User: The target is an SCP2 domain-containing protein from Chloroflexota, possibly just one domain of it.

Target sequence: MKFEYYSREWCEEAQKRLNGDPDHLVAARNLIGTFCFRLYDCPDGTDRIAYWKFDKGKCLNVSWEARPAPWKEIRELPFDKEATIGRTSAPFDMFLALNKGEIGILELLRDPKYKIEGSKVEAMKQMKGLNSWNRVCMGIPIEE

Starting minibinder: NEEGRTAEELMEELFDYVEENLDDDGDEEEYEKVKKLFKKAAKAIEKEAKKKGKKPSFEEELVLFIYEQFF

Predicted structure:
Amino acid sequence: MKFEYYSREWCEEAQKRLNGDPDHLVAARNLIGTFCFRLYDCPDGTDRIAYWKFDKGKCLNVSWEARPAPWKEIRELPFDKEATIGRTSAPFDMFLALNKGEIGILELLRDPKYKIEGSKVEAMKQMKGLNSWNRVCMGIPIEE
Amino acid sequence: NEEGRTAEELMEELFDYVEENLDDDGDEEEYEKVKKLFKKAAKAIEKEAKKKGKKPSFEEELVLFIYEQFF
């Protein structure tokens, strides 16, 4: 079954695969907390926001919402360091290109349209978990 | 002299160290230790990528970015 990238169904499949992947659960054992993704200008004319809640690599919950772009409320939403340990925001096509392997994460991180917010210390401690999360998501068949 | 170690070996040392030891309240000695580990890994990643003519992996690019932004 193929999924639309970062649809509600794609996020639910990602959660299922993360929780069923023993290598991920080992690699991401220090992944505790909530991460936020904001994807702008999706192909259906929406902006999307998702929150991923982890307990030692296990995804306890993923929320997903979409509204017509520009969804000003989420674009202007202040980073809430009490509720999330990190947030990443970019146009949909940048996230898609990364997921397809067409660009590297370093190229994305240097682009001013790609925004990352959160703790420096957590980023350093989470590198293996972030890599594992990325690996699992890249394995989900997507509609192109 | 540790210059004979691969990028993969240096990254594993870096990851193990930061996962086990780093916290928000680290002192200057801890910061310098982490900086040194990132520097060694970043240099090895760049050297191997140049020699092989291949792009760094996702994980390698995270190491490069953190070193660039924070050190």

How does the binder sit?

Reply: Its helices cover a largely helical target surface. Binder F15, V18, F38, I66 and F70 gather around target M124 and M127, while F58, L64 and F65 reach target N131, L106 and L109, respectively. Binder E12, E19 and E68 form salt bridges with target K128, R29 and R110. All structures and binding effects here come from computation, not measurement.

User: What do F15R, E19A and F58W do?

Reply: Predicted affinity decreases sharply. In helix 1, R15 gives up phenylalanine's packing on target M127 and K128, and A19 cannot bridge to target R29. W58 in helix 3 adds target I105 and L130, apparently without compensating. The starting design remains the parent sequence.

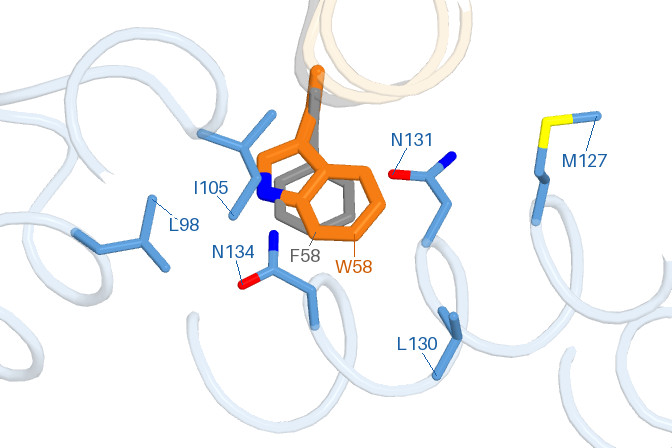
F58W near target I105, L130 and N131, with the old side chain gray, the new one orange and target residues blue. These views use one predicted model apiece and draw its polar contacts as dashes; only those that persist from model to model count as bonds in the text.

User: And L22I, K55E and F70I?

Reply: They rank far worse. Loop residue I22 trades target V121 and M124 for packing on K125, and I70 in helix 3 loses target K120. Both may fit less well as beta-branched side chains. Loop position 55 has little contact either way.

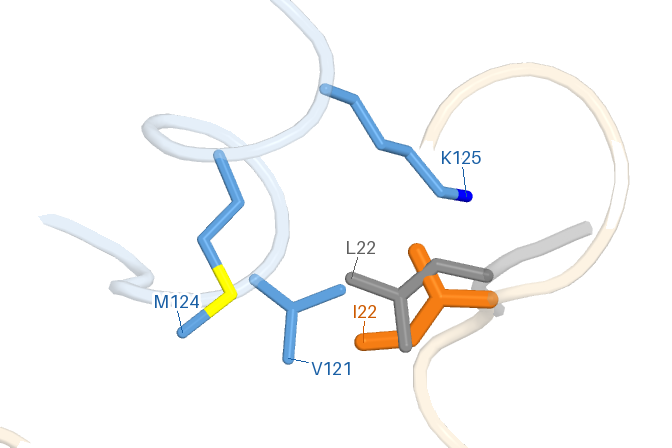
L22I beside target V121, M124 and K125.

User: What about V18I, I66V and Q69K?

Reply: This step ranks better and becomes the parent sequence. I18 still lies against target M124 and K125, V66 against M124 and M127, and K69 now grazes target I116. Adding a carbon at 18 and removing one at 66 may refine the hydrophobic fit, but no substitution is isolated.

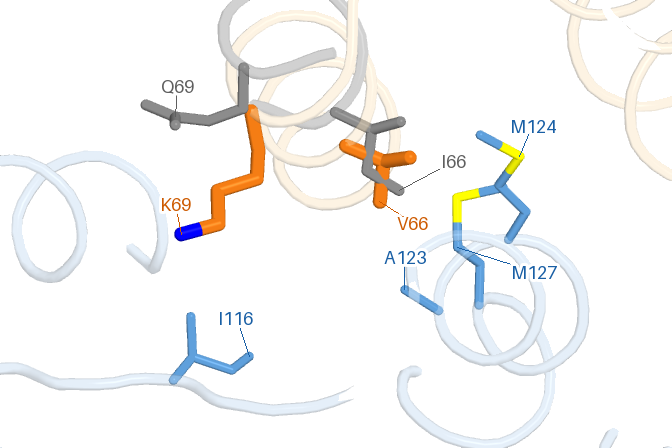
I66V and Q69K with target I116, M124 and M127.

User: G26E alone?

Reply: Predicted affinity is essentially unchanged. Neither residue at this loop position touches the target consistently, and G26 stays.

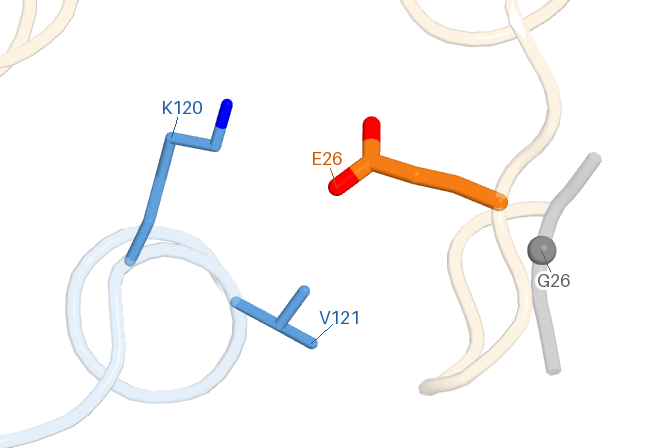
G26E near target K120 and V121.

User: How do L14I, L22T and F58W fare?

Reply: They are far inferior by the score, and the complex cannot be placed reliably. In the parent sequence, L14 has no lasting target contact, L22 covers target V121 and M124, and F58 meets target L98, N131 and N134. Polar threonine or bulky tryptophan might disturb those patches.

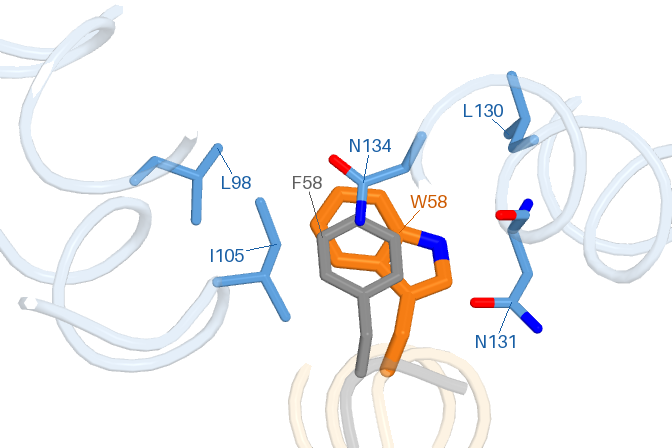
F58W with target L98, N131 and N134.

User: F70Q by itself?

Reply: It is predicted to impair binding severely. F70 rests on target K120, A123 and M124, whereas Q70 keeps only K120. A flexible, polar amide probably replaces the ring's broad nonpolar face poorly.

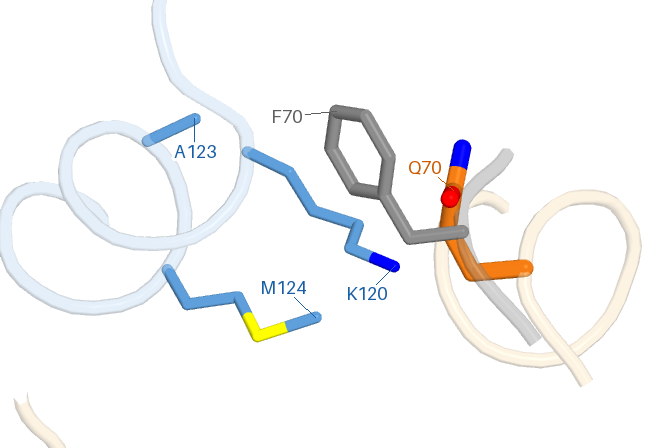
F70Q beside target K120, A123 and M124.

User: Next, V34A, L62E and K69Y?

Reply: The design ranks much worse. L62 in helix 3 touches target M127, L130 and N131, but E62 retains only N131, suggesting that charge is ill suited to this greasy spot. A34 in helix 2 settles against target M124 and Y69 makes a backbone hydrogen bond with target K120, yet the set is dropped.

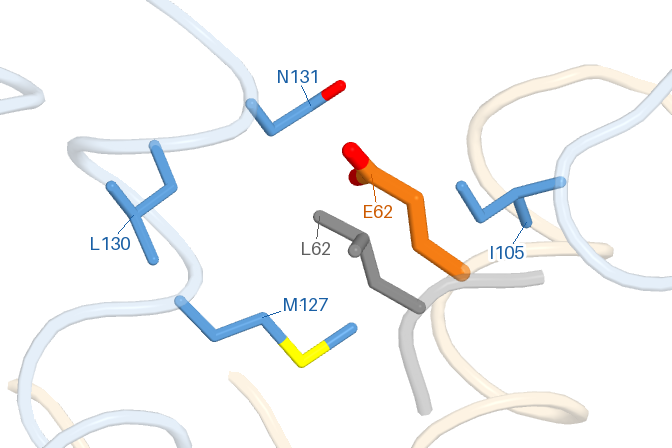
L62E among target M127, L130 and N131.

User: What happens with L22D, K55R and F58W?

Reply: A far weaker binder is expected, with no dependable binding arrangement. Position 55 has no stable contact to lose, so suspicion falls on tryptophan and on putting a charge where leucine covers target V121 and M124.

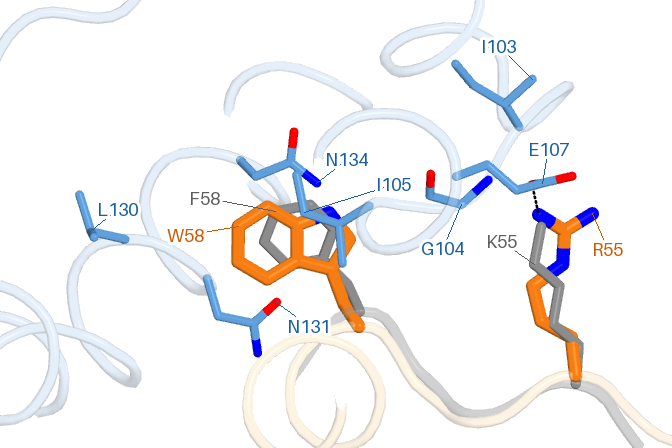
F58W and K55R near target G104, I105 and N131.

User: And E12K, K55M and F70I?

Reply: Predicted affinity decreases steeply. Reversing the charge at 12 in helix 1 removes the salt bridge to target K128, I70 loses target A123, and M55 finds no partner. Either loss could matter.

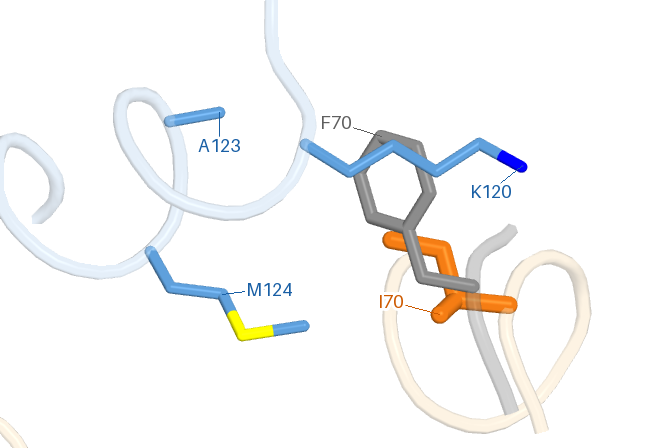
F70I against target K120, A123 and M124.

User: How about V63I, E68F and F71W?

Reply: They rank about level, so the parent sequence stands. In helix 3, I63 skims target M127 as valine does, while F68 abandons the bridge to target R110 and brushes L106 and L109. Terminal W71 keeps target M124. The bridge seems dispensable, unless the other changes offset its loss.

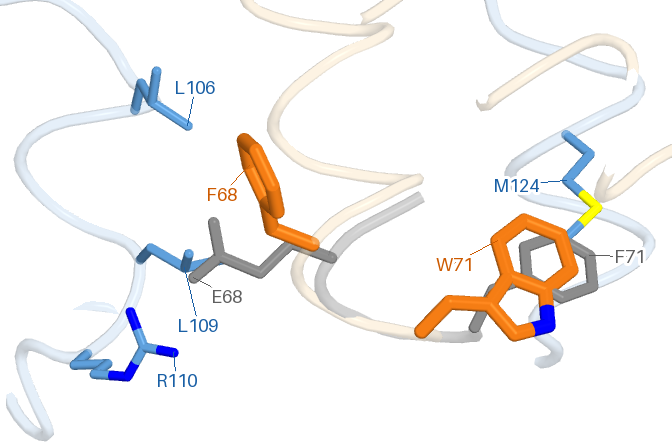
E68F and F71W with target L109, R110 and M124.

User: E61Q, V63H and E68D?

Reply: This step is inferior by the score. In helix 3, Q61 keeps the hydrogen bond to target I105's backbone but packs less, H63 hardly meets target M127, and the shorter D68 touches target L109 instead of bridging to R110. Binder L22 and V66 also lose target M124, which may explain the decline.

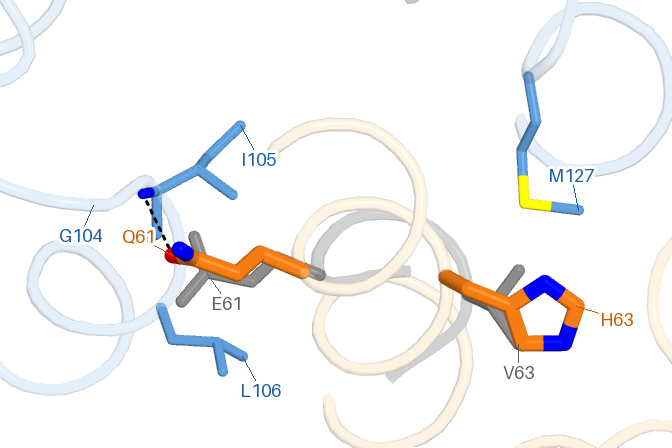
E61Q and V63H near target I105, L106 and M127.

User: What of E19Q, F58W and E68D?

Reply: They rank far worse, and the binder's placement is uncertain. Neutralizing 19 and shortening 68 endanger the bridges to target R29 and R110. Every set with W58 so far fares badly, which hints at excess bulk without proving it.

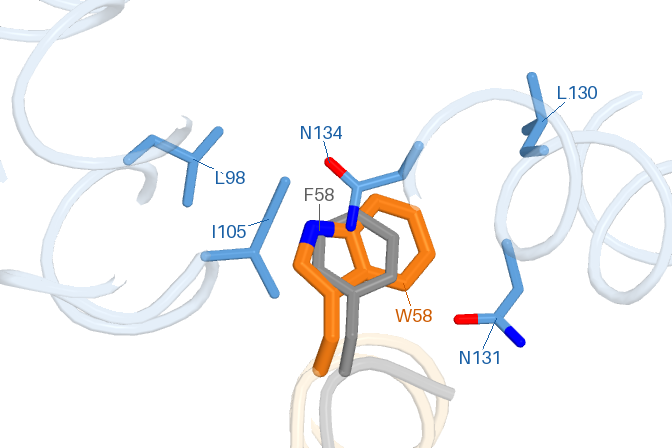
F58W near target L98, L130 and N134.

User: And L22Y, F65Y and E68Q?

Reply: These are predicted to impair binding greatly. Y22 only grazes target V121, M124 and K125, perhaps being too large for leucine's place. Y65 in helix 3 keeps target L109 but loses I116, and neutral Q68 cannot form the salt bridge to target R110.

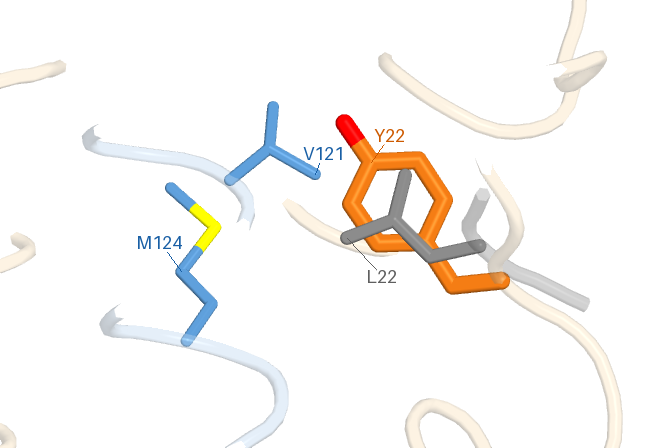
L22Y beside target V121 and M124.

User: What do E12D, E61H and F65H give?

Reply: The result is expected to be a much weaker binder, and its contacts are too uncertain to read. Shortening 12 may strain the bridge to target K128, H61 may miss target I105's backbone, and H65 is more polar than the phenylalanine covering target L109 and I116.

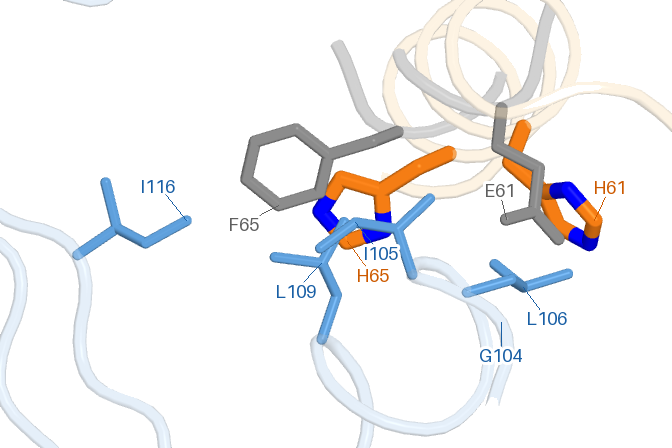
E61H and F65H with target I105, L109 and I116.

User: F70Y alone?

Reply: Predicted affinity increases, making this the parent sequence. Y70 keeps target K120 and A123 but leaves M124, while binder F65 gains target Y114. Given the glutamine and isoleucine results, an aromatic ring seems preferred. No new hydrogen bond appears to explain the hydroxyl's benefit.

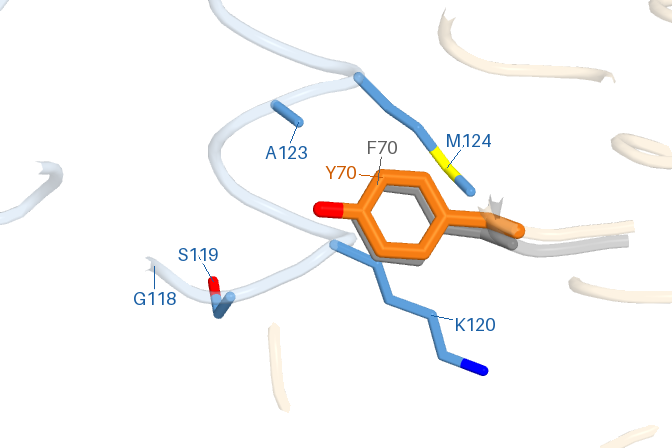
F70Y near target K120, A123 and M124.

User: Then Y31M, E59Q and E61Q?

Reply: The set is superior by the score and is carried forward. Flexible M31 in helix 2 keeps target K120 and adds M124. In helix 3, Q59 holds target N131 and gains a hydrogen bond to M127's backbone, plausibly because an amide can donate one where a carboxylate cannot. Q61 stays bonded to target I105. It also appears in an earlier losing set, so its own effect is unclear.

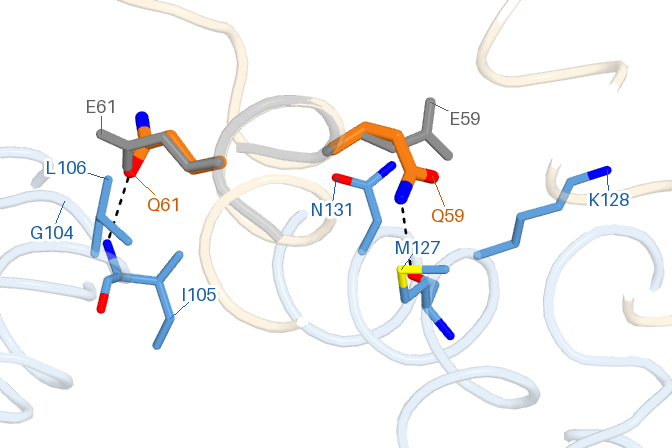
E59Q and E61Q with target I105, M127 and N131.

User: And F65L?

Reply: It ranks about the same, so F65 stays. Leucine loses target Y114 but still covers I105, L109 and I116, suggesting that a sizeable nonpolar side chain suffices.

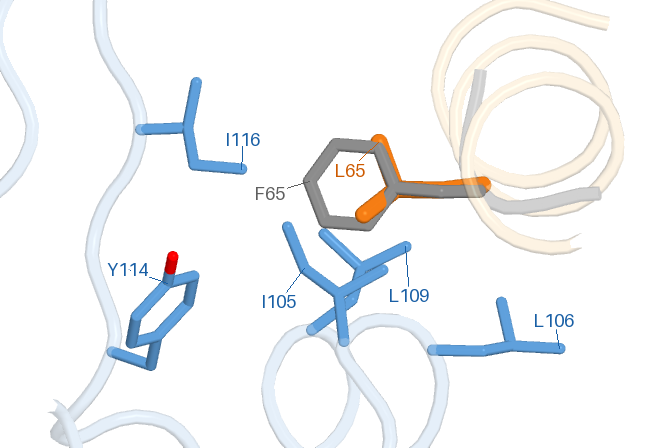
F65L among target I105, L109, Y114 and I116.

User: Which design is best overall, and what does this target want?

Reply: The best carries V18I, Y31M, E59Q, E61Q, I66V, Q69K and F70Y. It ranks far better than the start, with a confidently predicted interface.

Final sequence: NEEGRTAEELMEELFDYIEENLDDDGDEEEMEKVKKLFKKAAKAIEKEAKKKGKKPSFQEQLVLFVYEKYF

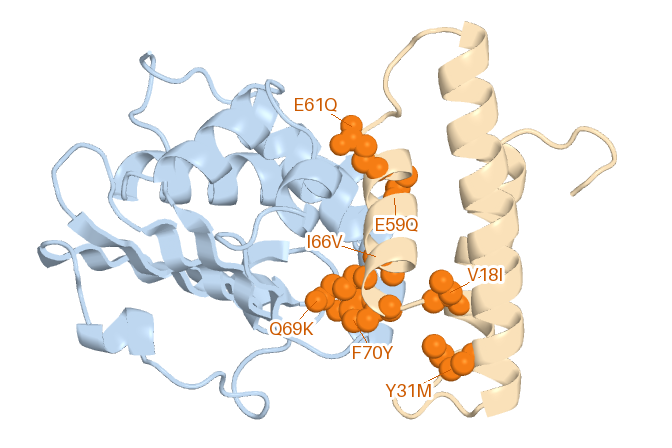
The final complex, with the target pale blue, the binder pale orange and side chains that differ from the start as orange spheres.

The predictions favor nonpolar cover over target M124 and M127, supplied by binder F15, I18, L22, M31, F38, V66 and F71. They also favor F58 and L62 near target N131, phenylalanine or leucine at 65 against target L109 and I116, and an aromatic at 70, preferably tyrosine, over target K120 and A123.

Around these, the best design uses Q59 and Q61 for hydrogen bonds to the target backbone, and E12, E19 and E68 for salt bridges, though E68 seems negotiable.

The clearest thing to avoid is glutamine at 70. The predictions also disfavor isoleucine there, tryptophan at 58, replacing L22, and charge at 15 or 62, but that evidence comes only from combined substitutions.